# Antibody variants against a PIN domain nuclease

The binder covered a mostly helical surface of a PIN domain nuclease, a toxin-antitoxin component from Cytophagales. On this surface, exposed leucine, phenylalanine and alanine side chains lay among several acidic residues. The binder was an antibody Fv with a heavy chain (HC) and a light chain (LC). Every structure and binding outcome described here was computed rather than measured.

Target sequence: MTYLLDTHTLIWALTDFEKLPINVQQILENKSNAIVVSALSFWEMSIKRSIQKLDLNGADPEDFVLAALKSDFNILPLSYELCSSFHKLSATHHKDPFDRMLIWQALRQKCSLITIDKNIRKYTSEGLQVVW

Starting Fv sequence: VH: EVQLVESGGGLVQPGGSLRLSCAASGFVLKFRSMNWVRQAPGKGLEWVGQINRSILFITTHYAESVKGRFTISRDDSKNSLYLQMNSLKTEDTAVYYCARLSGRQKSFEYWGQGTTVTVSS VL: DIVMTQTPLSLSVTPGQPASISCKSSQSLLESDGKTYLNWVLQKPGQSPQRLIYELSKRSSGVPDRFSGSGSGTDFTLKISRVEAEDVGVYYCMQAVKGITFGQGTKLEIK

Here is the predicted structure of the unmutated complex.
């Protein structure tokens, strides 16, 4: 199974693993699962750090890139095909562009999205698989 | 199934060095709080040291009795925990266990079988 | 360090009879989340230690309900309602709230 982490889940996975639900911990520790992280998450971290909305406890977003790779997470780029086709995500349950782009990437690349965010669960009507 | 298997114990003279290993399976070691606990012959359990559960912020803590002499490390590629023991003393003679601590429950969920270290002339 | 003190250090019990082990901590194990983080560990003869009770009163998986933990922030009790032969071993209380420390152990034997 292929699982895409949202930014919050990625941060906890690399800094405070036990904050994740037990089923999420088991998913991340199962070697037969493919764990993926979007380049979008690192961009979100970088933006939020630059506006002082995210404290990474002395780490830089680049440190999270290295830690993700060392954890055998695959980093998915944001291709121009993915970005330009985003307009096809017709549902507008909320307006956060990071969340909406992440949802679109999960749909297009057929990943289950790991997220605590209840607003993202509304996109199951679009065929999104959500885990928490 | 979670398993912890210690190895590397043996007979060492005082002042010598020894490295213990703990191979973990059924979980990813670097995501967990890993600890060494020892038991001298006929005595109770004594905590030795800990390596924390963060991948980004690796910290170690030691019991005062071993601080400066023992070093905990891990090899993430081998999913293994290590205890480097230097300047060994006869009072370090013990069975050494590796154990996984739940930070949420503040308890040792899993223990290895132990490996015996004997420090004598 | 939080000192953990157990009594008795040795206990001999007739099968089918109850047993009780006391543990006192030098500092409260009650945390701001309302949970008390007192643990009991059992080491059977020739075996590794194994978790018995955590969070004061929660039994670990596979632990029979004849084992119960109770207590306050500094005074704790492990009770075995009816001792069986398989219960022989050394019982330790322990804490991981501030550092990690164990009691001295209580050896349980069958008469």

Numbering is sequential along each chain, and binder residues carry a chain label. All the starting contacts came from HC. CDR-H1 met target F17, Q25, E29 and K70, while CDR-H3 reached target E18 and L20. CDR-H2 covered a patch around target L14, T15, F64 and A67 and formed a salt bridge with target D16.

Each mutant was made from the best design so far, called the reference, and compared with it. The starting Fv was the first reference.

## HC F31I and R32H

Introduced into the reference, HC F31I and R32H produced a large loss in predicted binding. Both original CDR-H1 residues had rested against target F17, and the arginine had also made a hydrogen bond to target Q25 and a salt bridge to target E29. The mutant could not be placed reliably. Histidine, shorter and mostly uncharged, probably could not replace those polar links, although losing the phenyl ring may also have mattered.

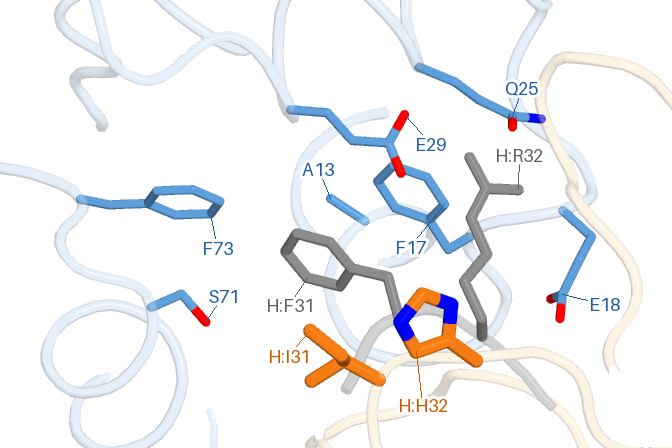
HC F31I and R32H are shown with old side chains in gray, new ones in orange, and target residues, including F17, Q25 and E29, in blue. The close-ups each come from a single predicted structure, whose polar contacts are dashed; some don't hold up in repeat predictions, and the text doesn't count them.

## HC F27R, S54G and G103S

The mutant carrying HC F27R, S54G and G103S was predicted to fall far short of the reference. HC F27 had only grazed target E29, HC S54 had lain against target T15, and the HC G103 backbone had hydrogen-bonded to target E18. No dependable pose emerged. Adding or removing glycine alters backbone freedom, so the loops may have changed shape, but no single cause could be identified.

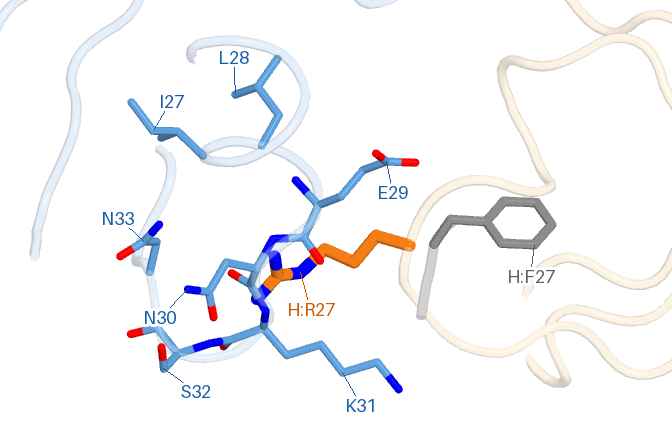
HC F27R is shown near target L28, E29 and N30, with the mutant laid onto the reference pose.

## HC L56Y and G103R

Modelled binding moved downward after HC L56Y and G103R. HC L56, in CDR-H2, had fitted among target T15, D63, F64 and A67, while HC G103 had met target E18 through its backbone. Both replacements added bulk, which suggested crowding, but the mutant's position was too uncertain to confirm it.

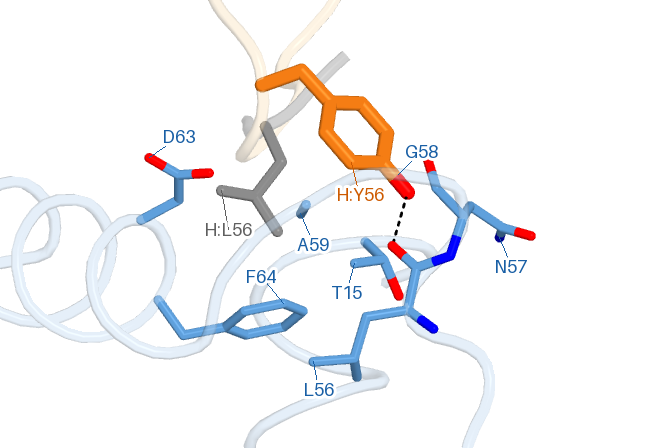
HC L56Y is shown with target T15, D63 and F64.

## HC I55L

Introduced alone, HC I55L produced no net change in predicted binding. The isoleucine had made a backbone-to-backbone hydrogen bond with target L14, whereas the leucine lacked that bond and leaned on target A67. One interaction may have offset the other. The starting Fv remained the reference.

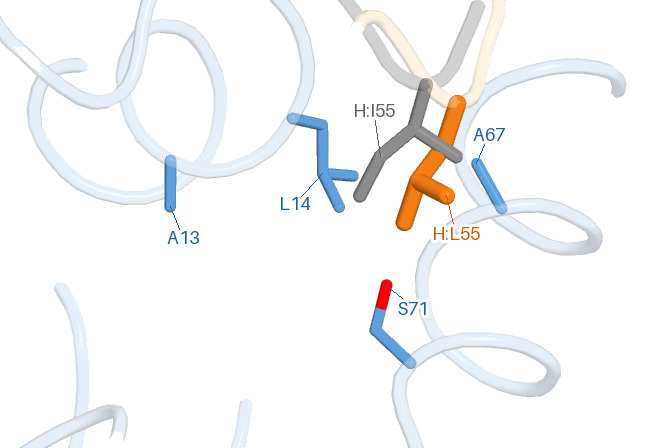
HC I55L is shown beside target L14, A67 and S71.

## HC F31Y and L56D

With HC F31Y and L56D, the binder greatly underperformed the reference in the prediction and had no reliable pose. HC F31 had contacted target F17, and HC L56 had sat beside target D63 and F64. Aspartate there would bring a negative charge against an acid and a nonpolar ring. This was a plausible cause, though the added tyrosine hydroxyl was not tested separately.

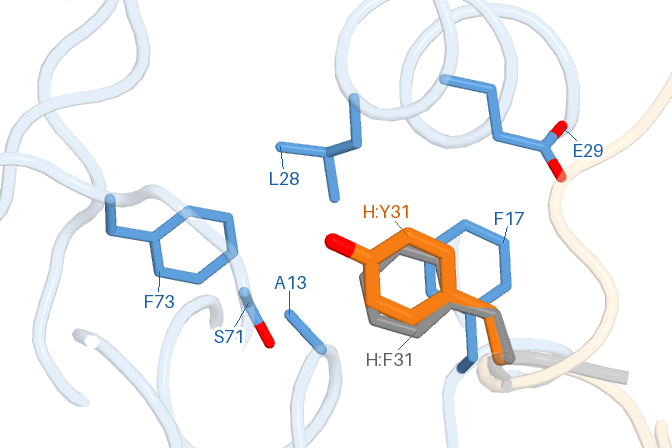
HC F31Y is shown among target F17, L28 and E29.

## HC L56V and F57Q

Per the model, binding moved upward after HC L56V and F57Q. The smaller valine kept the contacts with target T15, D63 and F64 and exchanged target A67 for L14. HC F57 had lain across target T15, N57 and A59. Glutamine retained the last of these contacts and hydrogen-bonded to the backbone of target N57. Elsewhere, HC E109 no longer sat near the like-charged target E18.

Better nonpolar fit, the new hydrogen bond or reduced repulsion could each have contributed. Both changes were carried forward.

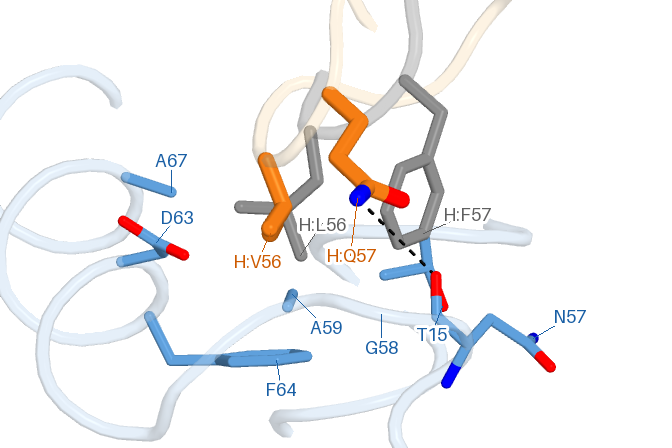
HC L56V and F57Q are shown with target T15, N57, A59 and F64.

## HC I55L alongside V56 and Q57

Introduced into this new reference, HC I55L produced a gain in predicted binding. Here the isoleucine had touched target A67 and hydrogen-bonded to the backbone of target L14. Leucine preserved that bond and settled against L14 itself. The same change had been neutral earlier, so its value apparently depended on its neighbors in the loop. This mutant became the reference.

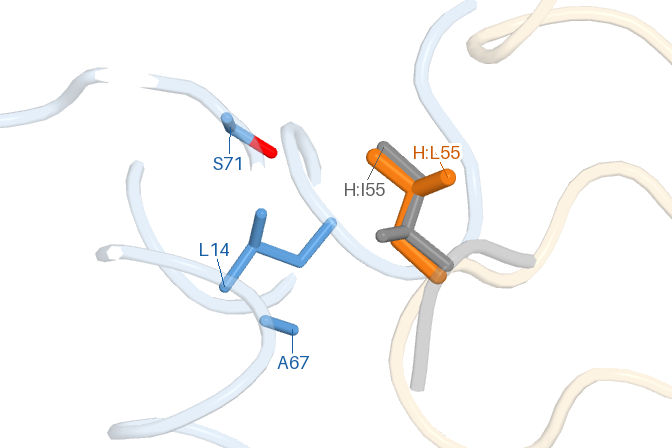
HC I55L is shown with target L14, A67 and S71.

## HC V56Q

The HC V56Q mutant was predicted to perform far below the reference. Valine had nestled among target L14, T15, D63 and F64. Glutamine instead touched target A59 and hydrogen-bonded to the backbone of target G58, and the binder shifted.

HC F31 and L55 found new contacts, but HC L55 lost its backbone bond to target L14, and HC R53 lost its salt bridge to target D16. The longer, polar side chain appeared ill suited to the largely nonpolar patch that valine had filled.

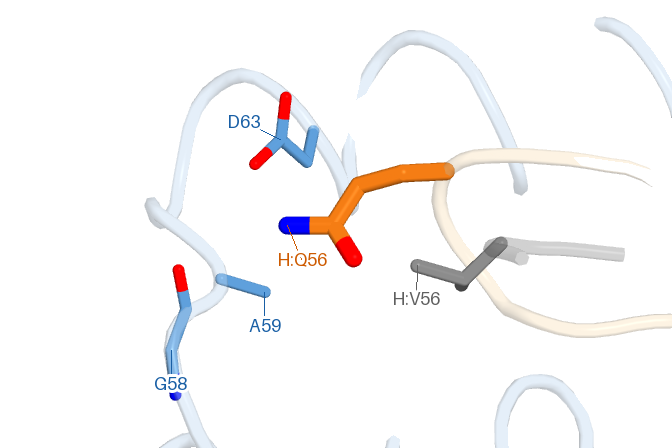
HC V56Q is shown near target G58, A59 and D63, with the reference laid onto the mutant's pose.

## HC R53K and S54R

Computed binding declined after HC R53K and S54R. Lysine kept the salt bridge to target D16 and added another to target E18. HC S54 had scarcely reached target L14 and T15, whereas arginine pressed against T15 and hydrogen-bonded to the backbone of target L56. These added contacts did not explain the loss.

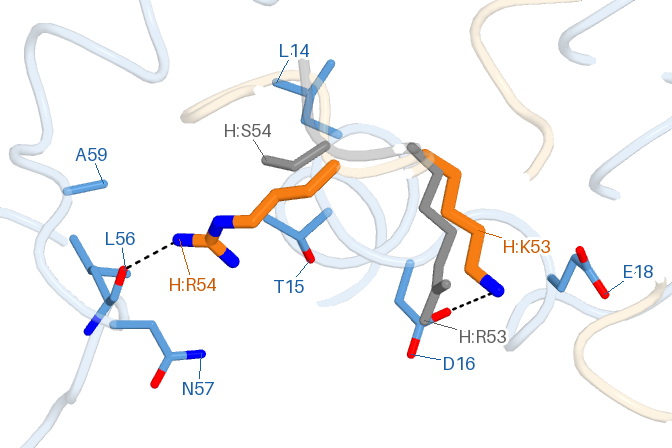
HC R53K and S54R are shown with target T15, D16, E18 and L56.

## HC V28K, F31L and R104Y

Together, HC V28K, F31L and R104Y produced a large loss in predicted binding. HC V28 had held target E29 through packing and a backbone hydrogen bond, HC F31 had contacted target F17 and E29, and HC R104 had hydrogen-bonded to target E18. The mutant had no trustworthy pose, perhaps because CDR-H1 and CDR-H3 were disturbed at once.

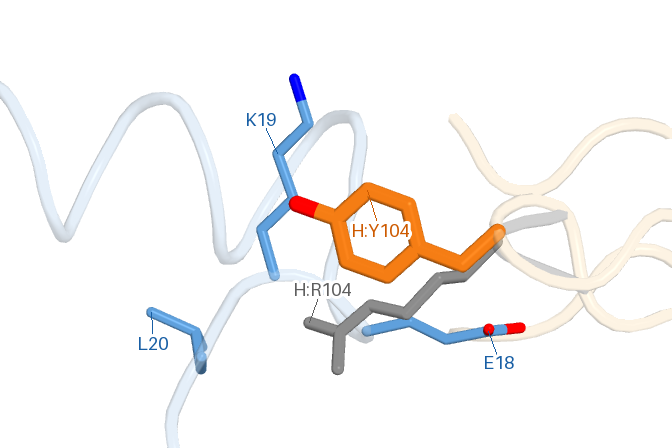
HC R104Y is shown near target E18, K19 and L20, with the mutant laid onto the reference pose.

## HC K30R

With HC K30R, the binder was predicted to underperform the reference. The CDR-H1 lysine had hydrogen-bonded to the backbone of target K70 and rested on target S71. Arginine stayed against S71, moved the hydrogen bond to that residue's backbone and gained a salt bridge with target D72. Since the charge was unchanged, lysine's geometry may have mattered more than the extra ion pair.

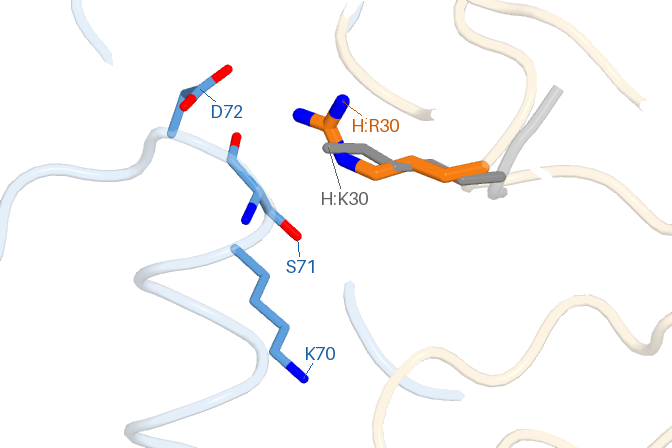
HC K30R is shown beside target K70, S71 and D72.

## HC R53S and G103T

Per the model, binding rose after HC R53S and G103T. Serine gave up the arginine's salt bridge to target D16 and only brushed target L14 and T15. Threonine kept the glycine's backbone hydrogen bond to target E18, while HC R104 lost its bond to the backbone of that glutamate.

The contacts alone did not account for the gain. Threonine may have stiffened CDR-H3, or serine may have eased the fit of CDR-H2. Both changes entered the reference.

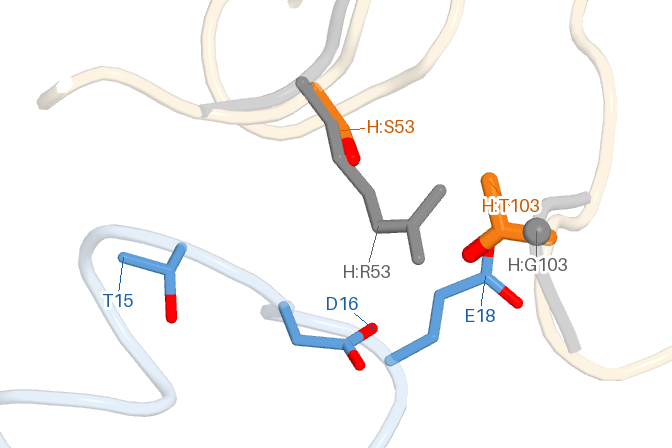
HC R53S and G103T are shown with target T15, D16 and E18.

## HC F31K, Q57H and S102R

Introduced into the reference, HC F31K, Q57H and S102R caused a steep loss in predicted binding. They removed the ring lying on target F17 and E29, the amide bonded to target N57, and the serine bonded to target E18. The model could not settle on a pose. Added positive charge apparently did not make up for these specific contacts, even near acidic residues.

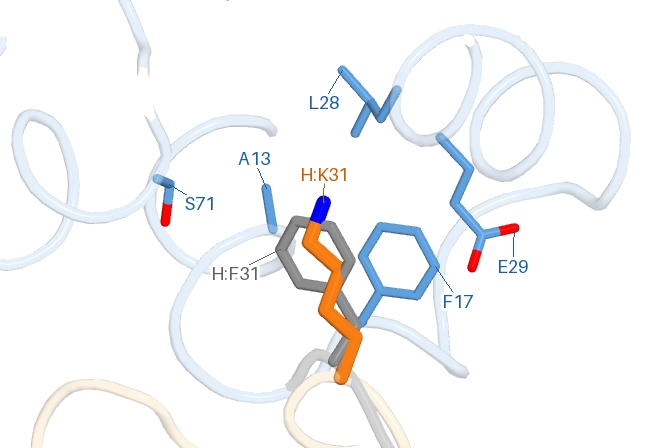
HC F31K is shown among target F17, L28 and E29.

## HC R32Y, S54T and V56K

The mutant with HC R32Y, S54T and V56K trailed the reference by a wide predicted margin, and its placement was uncertain. HC S54 had made little contact, so the other changes were the likelier causes. Tyrosine could not reproduce the salt bridge from HC R32 to target E29, and lysine would put a charge where valine had met target L14 and F64.

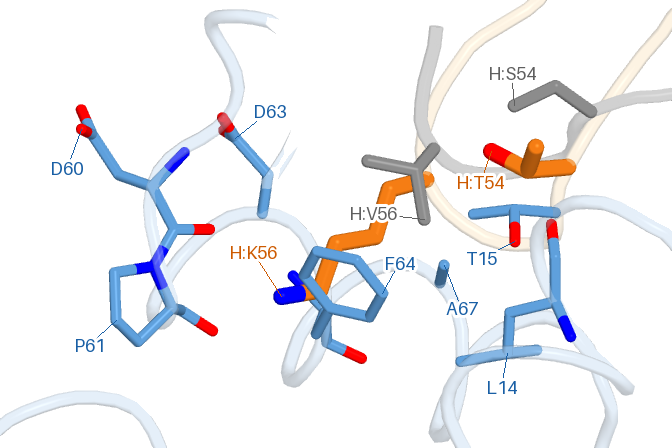
HC V56K and S54T are shown near target L14, T15, D63 and F64, with the mutant laid onto the reference pose.

## HC F31Y, S53L and S102R

Modelled binding moved downward after HC F31Y, S53L and S102R. Tyrosine preserved the ring contacts with target F17 and E29, and leucine reached target D16 and E18. At HC position 102, arginine replaced a hydrogen bond to target E18 with simple packing, while HC T103 and R104 gained contacts nearby. Placing leucine against two acids or losing the serine's bond may have outweighed those additions.

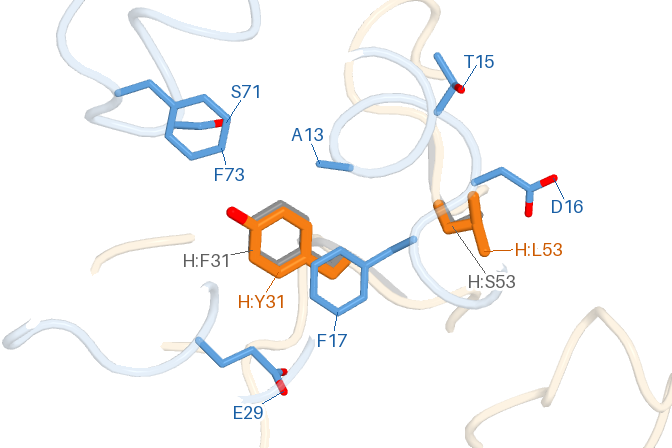
HC F31Y and S53L are shown with target D16, F17 and E29.

## HC S54N, Q57S and R104K

In combination, HC S54N, Q57S and R104K produced a gain in predicted binding. Asparagine rested against target T15 and lysine against target E18, where their predecessors had made only glancing contact. HC S57 made no consistent contact, giving up the glutamine's links to target N57 and A59.

In addition, HC L55 regained its packing against target L14, and HC T103 added a hydrogen bond to target E18. Both loops may have seated more closely, though no change could be credited alone. All three were carried forward.

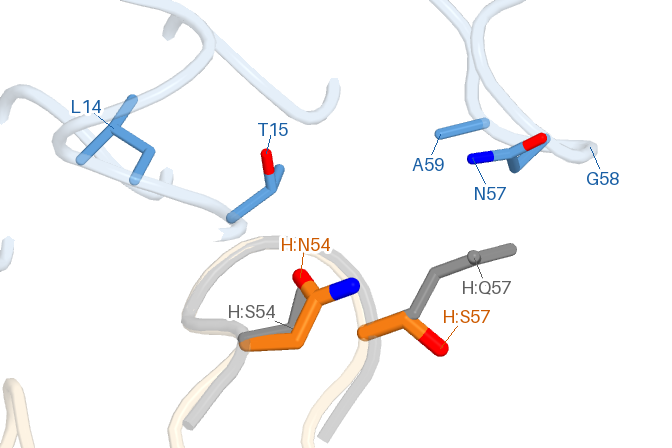
HC S54N and Q57S are shown with target L14, T15, N57 and A59.

## HC N54Y and V56Y

With HC N54Y and V56Y, the binder was predicted to perform far worse than the reference. HC Y54 lay on target K70 instead of T15. HC Y56 lost the valine's packing among target L14, T15, D63 and F64 and merely skimmed target T15 and D16. New salt bridges joined HC K30 to target D72 and HC R32 to target E18, but HC T103 lost a hydrogen bond to that glutamate. The two rings were probably too bulky for the original seating of CDR-H2.

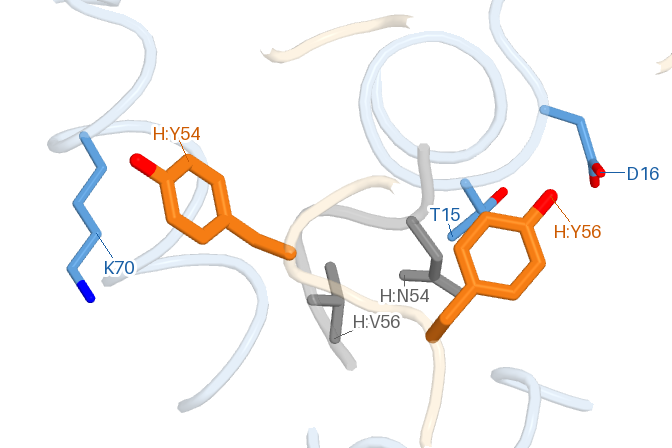
HC N54Y and V56Y are shown near target T15, D16 and K70, with the reference laid onto the mutant's pose.

## HC R53S, S54N, I55L, L56V, F57S, G103T and R104K together

The best design overall carried these seven changes from the starting Fv, with LC unaltered. Its predicted binding was far better than that of the start, and its interface was modelled with confidence.

Final Fv sequence: VH: EVQLVESGGGLVQPGGSLRLSCAASGFVLKFRSMNWVRQAPGKGLEWVGQINSNLVSITTHYAESVKGRFTISRDDSKNSLYLQMNSLKTEDTAVYYCARLSTKQKSFEYWGQGTTVTVSS VL: DIVMTQTPLSLSVTPGQPASISCKSSQSLLESDGKTYLNWVLQKPGQSPQRLIYELSKRSSGVPDRFSGSGSGTDFTLKISRVEAEDVGVYYCMQAVKGITFGQGTKLEIK

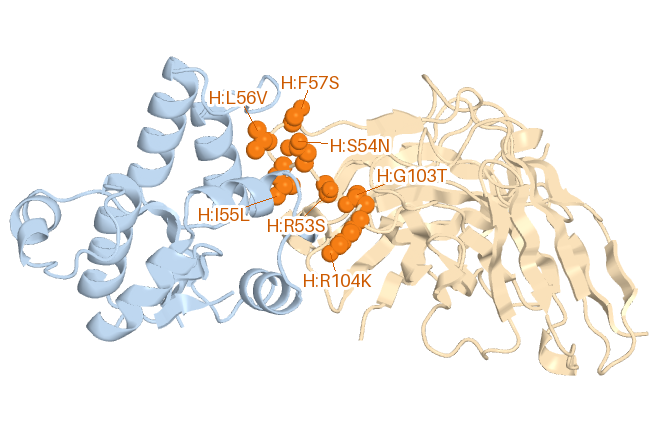
The whole final complex is shown with the target in pale blue, the binder in pale orange, and side chains that differ from the start as orange spheres.

## What the predictions favored

In CDR-H1, the predictions favored keeping HC V28 against target E29, the ring of HC F31 against target F17, and HC R32 linked to target Q25 and E29. Every mutant that altered these residues fared worse, although each carried several changes. At HC position 30, a direct comparison favored lysine over arginine.

In CDR-H2, they favored aliphatic side chains of modest size. HC L55 held target L14 by packing and a backbone bond, and HC V56 filled the patch formed by target L14, T15, D63 and F64. Compact polar residues at HC positions 53, 54 and 57 accompanied this pair, and a salt bridge to target D16 was dispensable. In CDR-H3, the preferred arrangement surrounded target E18 with hydrogen bonds from HC S102 and T103 and packing from HC K104, despite the like charge of HC E109 nearby.

The clearest thing to avoid was a polar, charged or bulky residue at HC position 56. Glutamine alone sharply lowered predicted binding, and aspartate, lysine and tyrosine appeared there only in poorer mutants. Several poorer mutants also gained salt bridges, so even on this acidic surface the predictions appeared to favor close fit over additional ion pairs.